# Shaping a nanobody against deoxyribose-phosphate aldolase

The target, deoxyribose-phosphate aldolase from Chloroflexota: MPANCGALVQPVARYLDSALHKPEATPEDVRKLCAEALQWNIAGVYTNPVYLPLVADLLKNSTITVGSIAGFPLGGFLTKTKVFEAITYIEMGASEIDMVLSVGQLKAGEYQAVLDDITAVADAVHSKGKIIKVILETSLLTRDEKIIACLLAQAGKADFVKTSTGFSSAGATVEDVDLMRRVVGTTMKVKASAGIHTLEKTLALIHAGADRLGTSKAALISADAEKLKVGIDG

The starting nanobody: QVQLVESGGGLVQPGGSLRLSCAASGFHFSLSSMNWYRQVPGQGLEWVTSINVFLDIKYADSVKGRFTVSRDNPKSTVSLQMNSLKPEDTGVYYCMAINILNPRVEHWGQGTQVTVSS

Structure prediction before any mutation:
């Protein structure tokens, strides 16, 4: 089964998406991020989309995923615009797209609209043979809203549900990842993101059911995992 | 098209057990509240139990402790385990779905007969 069952099935670095979405990020910041990703064989790299050609070129001879975003970070954008973003970034080299659901429409109970939005972007991404993740922005949601959002993402045939953009007041929690895993079962994957700065939290989130983790500290976490694996492997 | 098909009914002695199943197709099952109703001879349609999208479960007083509802979202099925059956449980049991996307529309199955008799 491809879904995570709470135990490590690969090196820690292969769970990590290295992310840099700060508005002030420069091409040199991106080069450093990609160099670190190559050093540790990180699972994926996410940057501001203007840098997609640079990232695709730097990673072209590797197995590292190039990711991008749609409707990010606010979510309250037009569906046709999210579709256009997703397809455009795939054509620029992205193989995974993290979209943000329409949080305001979800809170308003406009569930058909949220479903239609997810479905349209998922269909577009899947028409290119690519992967889509739906960001819930869990810090803005009640428990029931988190459940409904997961169910809508599942109905829309998304590949992952993801906790956070990194632009809200709080990021991933073990409680939210556990809830999301329980709701989607083995039919979808779970990505945890934001506030993941240590190996300890990384392992806790994997144990709770995360299949992927978005972090700005991927190199540090990878280095710590290597040290402990060598010292602990006995 | 939306379809709900109940099965598992039959004849059973008082104190016996039956397990009903409802197979659903043609709609987003996980986004639906699932309900069991029964038509008892000489009476109107009686609500038995429900399980909503949050997995909250409610039972009619007459069946609490004896009946257990469950759902399997990957298989699009809802089940009703009926234990300690009584003659007054005799009736036609219907599965009913309400999708949160269109909560005014009720989708009903054809029903399955449960008969509790010596």
């Amino acid at each position: 089964m491809p879904a995570n069952c709470g135990a490590l099935v690969q090196p820690v670095a292969r769970y990590l998406d290295s992310a840099l979405h700060k508005p002030e990020a420069t091409p040199e910041d991106v080069r450093k991020l990609c160099a670190e990703a190559l050093q540790w064989n990180i699972a994926g790299v996410y940057t501001n989309p203007v840098y997609l050609p640079l990232v695709a070129d730097l990673l072209k001879n590797s197995t590292i995923t190039v990711g991008s975003i749609a409707g990010f970070p606010l979510g309250g954008f037009l569906t046709k615009t999210k579709v256009f973003e997703a397809i455009t970034y795939i054509e620029m080299g992205a193989s995974e797209i993290d979209m943000v659901l329409s949080v305001g429409q979800l809170k308003a109970g406009e569930y058909q609209a949220v479903l239609d939005d997810i479905t349209a972007v998922a269909d577009a991404v899947h028409s290119k043979g690519k992967i889509i993740k739906v960001i819930l922005e869990t810090s803005l949601l009640t428990r029931d809203e988190k459940i409904i959002a997961c169910l809508l993402a599942q109905a829309g045939k998304a590949d992952f549900v993801k906790t956070s953009t990194g632009f809200s007041s709080a990021g991933a929690t073990v409680e939210d990842v556990d809830l999301m895993r329980r709701v989607v079962g083995t039919t979808m994957k779970v990505k945890a993101s934001a506030g993941i700065h240590t190996l300890e939290k990384t392992l806790a989130l994997i144990h709770a059911g995360a299949d992927r983790l978005g972090t700005s500290k991927a190199a540090l976490i990878s280095a710590d995992a290597e040290k402990l694996k060598v010292g602990i492997d006995g | 098209q939306v379809q709900l098909v109940e099965s598992g009914g039959g004849l059973v002695q008082p104190g016996g057990s039956l397990r009903l199943s409802c197979a659903a197709s043609g709609f987003h099952f996980s986004l639906s509240s699932m309900n069991w109703y029964r038509q008892v001879p000489g009476q109107g349609l009686e609500w038995v139990t429900s399980i909503n999208v949050f997995l909250d479960i409610k039972y009619a007083d007459s069946v609490k402790g004896r009946f257990t509802v469950s759902r399997d979202n990957p298989k699009s099925t809802v089940s009703l385990q009926m234990n300690s059956l009584k003659p007054e449980d005799t009736g036609v049991y219907y599965c009913m779905a309400i999708n949160i996307l269109n909560p005014r529309v009720e989708h009903w199955g054809q029903g399955t007969q449960v008969t509790v008799s010596s």

The site lies on target helices. Leu115, Ile147, Ile148, Leu151, Leu152 and Ala155 form a hydrophobic surface, accompanied by aromatic Tyr111 and polar Gln112, Asp144 and Gln154.

The nanobody, numbered sequentially along its chain, uses all three binding loops. In CDR1, His28 rests on target Leu115 and Ala155, and Leu31 on Leu151 and Leu152. In CDR2, Phe54 covers target Asp144, Ile147 and Ile148. In CDR3, Ile100 and Leu101 meet target Tyr111, with Leu101 also reaching Gln112.

All structures and binding effects here come from computation, not experiment. Each trial modifies the template, meaning the best design so far, and is compared with it.

## CDR1 and CDR3

Trial 1 puts asparagine in place of binder Ser30, and predicted binding is improved. Serine only grazes target Leu151 and Gln154, whereas asparagine forms a hydrogen bond with Gln154. Its longer side chain ends in an amide that can donate or accept, which probably suits the glutamine's own amide. Asn30 joins the template.

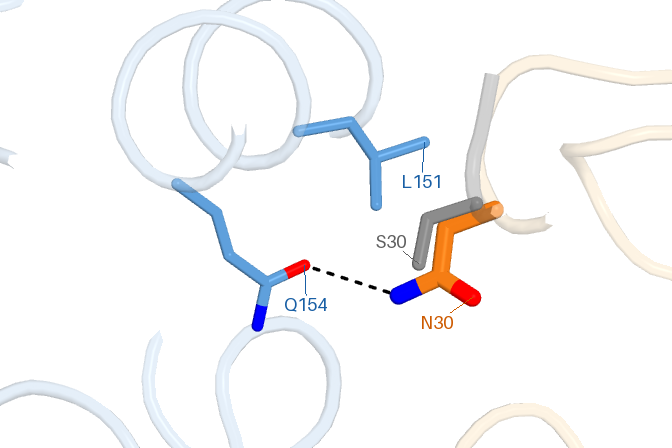
Asparagine in place of Ser30 near target Leu151 and Gln154, with the old side chain gray, the new one orange and target residues blue. Dashes in these pictures mark polar contacts in a single prediction; a bond that most other predictions lack is treated as absent in the text.

Trial 2 combines leucine in place of binder His28 with serine in place of Ile100. The variant is expected to be a much weaker binder. His28 lies against target Ala155, but leucine only brushes it and Leu115. Ile100 nestles against target Tyr111 and Ile148, while small, polar serine scarcely reaches the tyrosine. Both positions lose packing, so neither can be blamed alone, and the template stays.

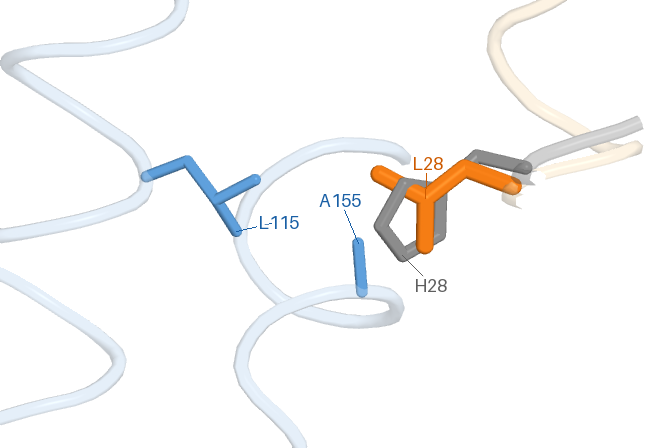
Leucine in place of His28, with target Leu115 and Ala155.

With alanine in place of binder Leu31, trial 3 is predicted to bind far more weakly. Leucine sits on target Leu151 and Leu152, and without it the nanobody cannot be placed reliably. A methyl group is probably too short to cover these leucines, suggesting that Leu31 is an anchor. It is retained.

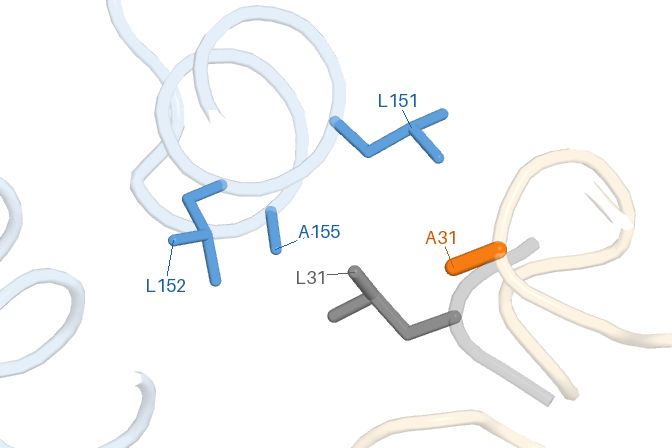
Alanine in place of Leu31, with target Leu151, Leu152 and Ala155.

Trial 4 introduces lysine in place of binder Ile98 and proline in place of Asn99. Predicted binding is improved. Neither CDR3 position touches the target consistently, before or after, so contacts do not explain the gain. Proline restricts the backbone and might steady the neighboring Ile100 and Leu101, but its effect cannot be separated from the lysine's. Both substitutions are carried forward.

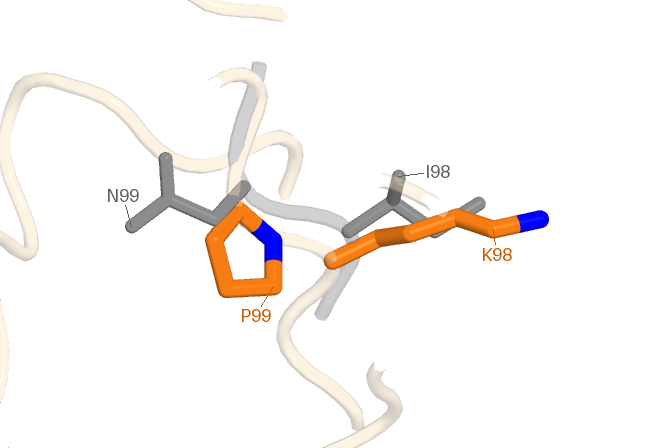
Lysine in place of Ile98 and proline in place of Asn99, with no target residue close enough to draw.

## CDR2 and its CDR1 neighbors

In trial 5, serine in place of binder Asn30 accompanies glycine in place of Leu55, and the design is expected to be a weaker binder. The hydrogen bond to target Gln154 gives way to a glancing touch on Leu151 and Gln154. Position 55 has no lasting contact as either residue. The result agrees with trial 1, though a more flexible CDR2 could also contribute. Neither substitution is kept.

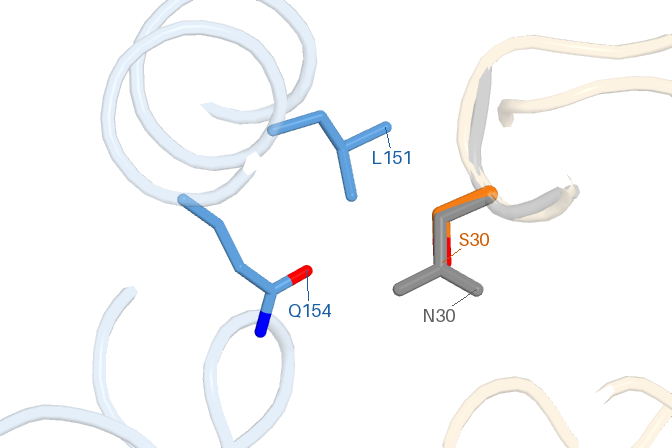
Serine in place of Asn30, with target Leu151 and Gln154.

Trial 6 tests threonine in place of binder Ile57, leaving predicted binding essentially unchanged. Neither side chain engages the target steadily, which may be why the added polarity matters little. The template keeps isoleucine.

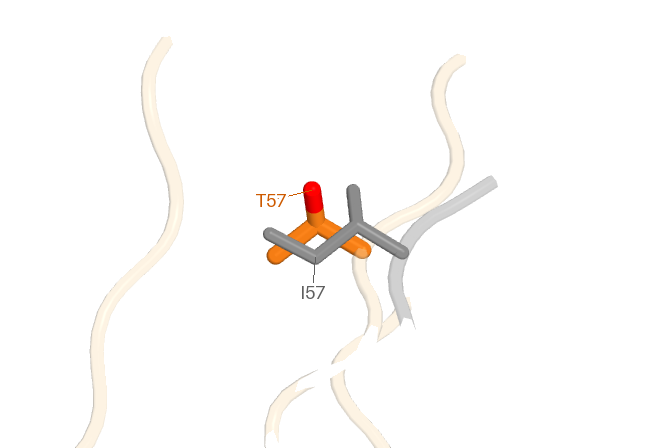
Threonine in place of Ile57, with no target residue near enough to show.

Trial 7 pairs glutamate in place of binder Leu31 with isoleucine in place of Phe54. Predicted binding is sharply reduced. In the template, these positions cover target Leu151 and Leu152, and Asp144, Ile147 and Ile148, respectively. The variant has no dependable binding geometry. Burying a charge against leucines is costly, and isoleucine lacks the broad face of a phenyl ring, so either could be responsible. Both are discarded.

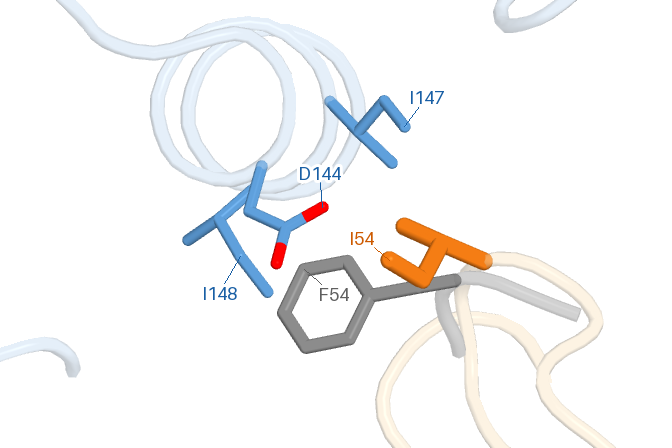
Isoleucine in place of Phe54, overlaid on the template's pose, with target Asp144, Ile147 and Ile148.

## Around target Leu151

Histidine in place of binder Asn30, in trial 8, gives a design expected to be a much weaker binder. The hydrogen bond to target Gln154 disappears. Histidine instead bonds to the backbone of Leu151 and presses against Leu151 and Ala155. These contacts look reasonable and do not readily explain so large a loss. Perhaps the ring fits less comfortably than an amide paired with Gln154. Asn30 stays.

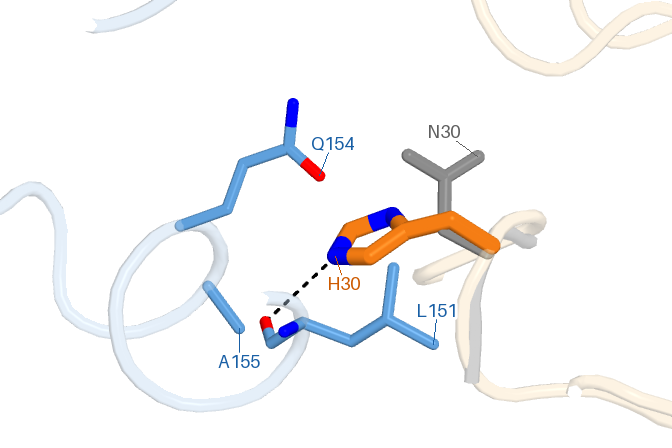
Histidine in place of Asn30, with target Leu151, Gln154 and Ala155.

Trial 9 has methionine in place of binder Asn30 and phenylalanine in place of Leu31. It is predicted to bind far more weakly. The template's bond to target Gln154 and packing on Leu151 and Leu152 yield to an uncertain placement. Methionine cannot reproduce the amide's hydrogen bonding, and phenylalanine adds bulk next door, but this trial cannot separate the two. The template stands.

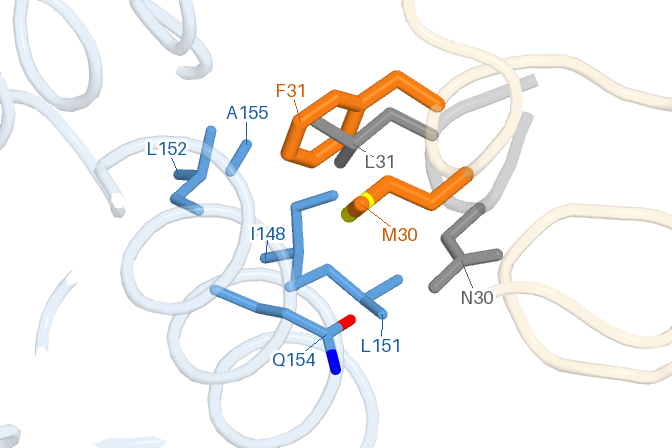
Methionine in place of Asn30 and phenylalanine in place of Leu31, with target Ile148, Leu151, Leu152, Gln154 and Ala155.

Trial 10 uses phenylalanine in place of binder Leu31 on its own, and predicted binding is greatly reduced. No trustworthy arrangement replaces leucine's fit on target Leu151 and Leu152, so this substitution alone could account for trial 9. Since smaller alanine and larger phenylalanine both fare poorly, the position appears to need a particular shape as well as hydrophobicity. Leu31 remains.

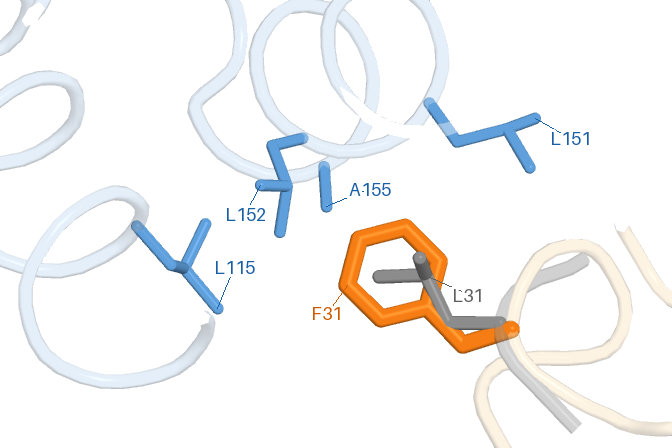
Phenylalanine in place of Leu31, with target Leu115, Leu151, Leu152 and Ala155.

Trial 11 places alanine in place of binder Val53, and the nanobody is predicted to bind much more weakly. Valine lightly touches target Ile147, Ile148 and Leu151, while alanine skims only Ile147 and Leu151. That small difference hardly explains the drop. Valine may fill space between Leu31 and Phe54 or support the CDR2 loop, and it is kept.

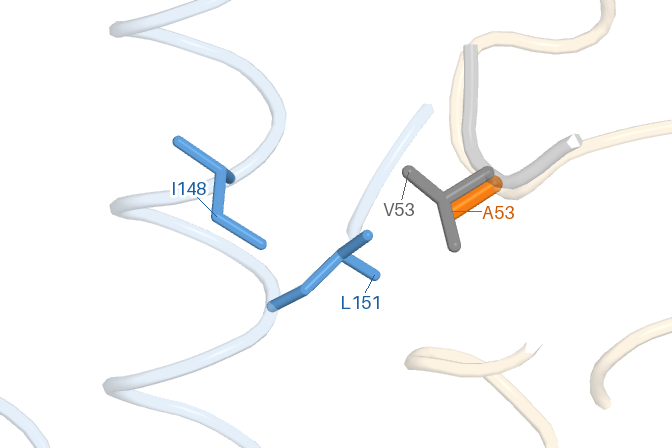
Alanine in place of Val53, with target Ile148 and Leu151.

For trial 12, isoleucine in place of binder Leu31 comes with phenylalanine in place of Val53. A far weaker binder is expected. Leucine's packing on target Leu151 and Leu152 and valine's light contacts nearby have no reliable counterpart, because the variant's position is uncertain. Isoleucine branches closer to the backbone than leucine, and phenylalanine may crowd the space valine occupies. Either could spoil the fit, and neither is adopted.

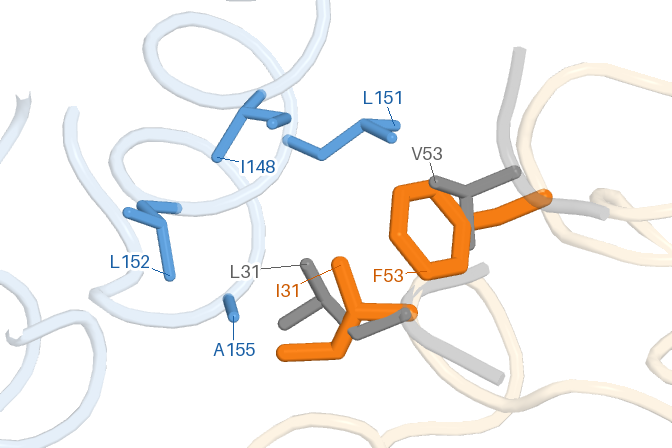
Isoleucine in place of Leu31 and phenylalanine in place of Val53, with target Ile148, Leu151, Leu152 and Ala155.

## From target Leu152 to Tyr111

Trial 13 brings phenylalanine in place of binder Leu31 and threonine in place of Ile100. Predicted binding is strongly reduced. Here phenylalanine does settle on target Leu151 and Leu152, and extends to Ile148. However, threonine loses isoleucine's hold on target Tyr111, and binder Leu101 slips off Gln112. The ring may push CDR3 away, or threonine may be too small and polar for the tyrosine. The template is unchanged.

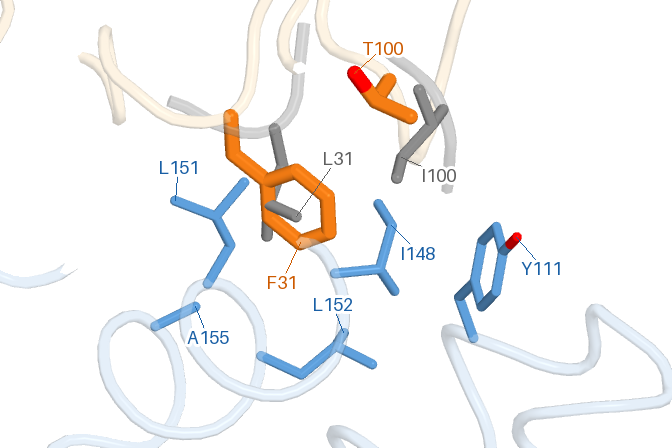
Phenylalanine in place of Leu31 and threonine in place of Ile100, with target Tyr111, Ile148, Leu151, Leu152 and Ala155.

With methionine in place of binder Leu31 and phenylalanine in place of Ile100, trial 14 is expected to be a much weaker binder. Both new side chains keep their predecessors' partners and add target Ile148. Meanwhile, binder Phe54 loses Ile148, and Leu101 loses target Gln112. Together, the longer and bulkier residues seem to displace their neighbors, showing why a substitution must be judged across the whole interface. Neither is retained.

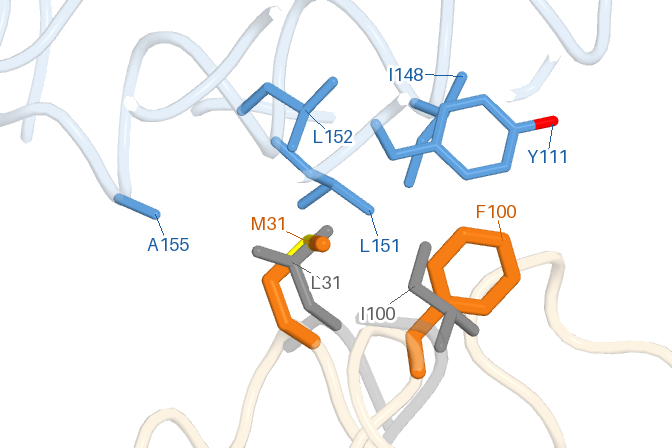
Methionine in place of Leu31 and phenylalanine in place of Ile100, with target Tyr111, Ile148, Leu151, Leu152 and Ala155.

Trial 15 combines threonine in place of binder Ser33 with isoleucine in place of Leu101, and is predicted to bind more tightly. Position 33 makes no steady contact either way. Ile101 preserves leucine's packing on target Tyr111 and Gln112 and adds Leu152, while binder Ile100 regains Ile148. Different branching at the same size may seat CDR3 more snugly, although an indirect contribution from Thr33 cannot be excluded. Both enter the template.

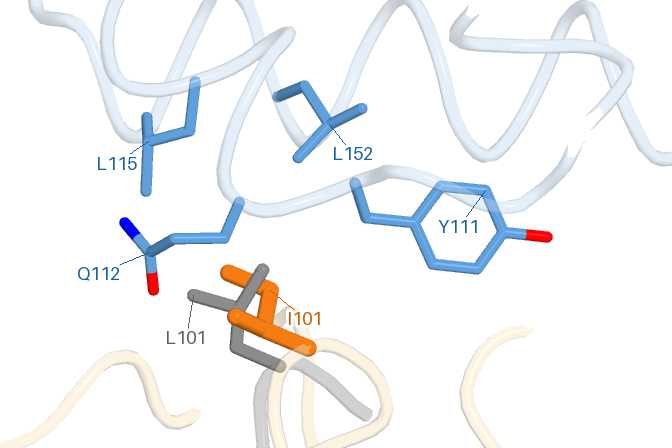
Isoleucine in place of Leu101, with target Tyr111, Gln112, Leu115 and Leu152.

## The interface as a whole

The best design overall carries Asn30, Thr33, Lys98, Pro99 and Ile101. Its interface is modelled with confidence, and it is predicted to bind much more tightly than the starting nanobody.

Its sequence: QVQLVESGGGLVQPGGSLRLSCAASGFHFNLSTMNWYRQVPGQGLEWVTSINVFLDIKYADSVKGRFTVSRDNPKSTVSLQMNSLKPEDTGVYYCMAKPIINPRVEHWGQGTQVTVSS

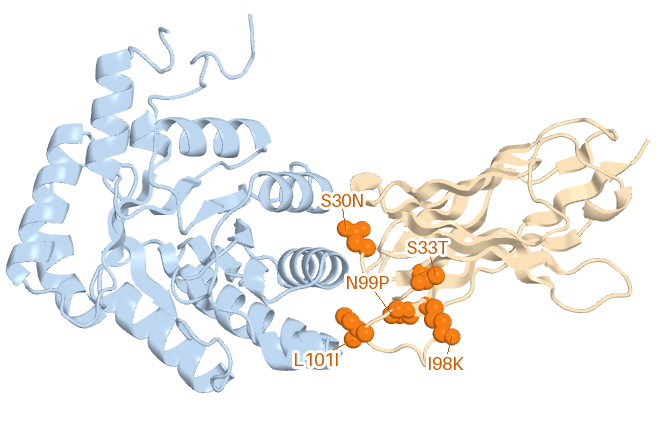
The final complex, with the target pale blue, the binder pale orange and side chains that differ from the start as orange spheres.

The predictions favor closely fitted hydrophobic side chains with a polar partner at the edge. Binder position 31 suits leucine against target Leu151 and Leu152, and position 30 suits asparagine bonded to Gln154. Isoleucines at 100 and 101 share target Tyr111 and extend to Ile148, Gln112 and Leu152. Phe54 covers target Asp144, Ile147 and Ile148, and His28 rests on Ala155, though neither was varied alone. Val53 matters despite its light touch, and Lys98 with Pro99 is favored without steady contact.

The predictions argue against shrinking Leu31 or Val53, and against a ring at position 30 or 31. Less certainly, because these changes came in pairs, they disfavor charge at 31, small polar residues at 100, and added bulk that gains contacts by displacing neighbors.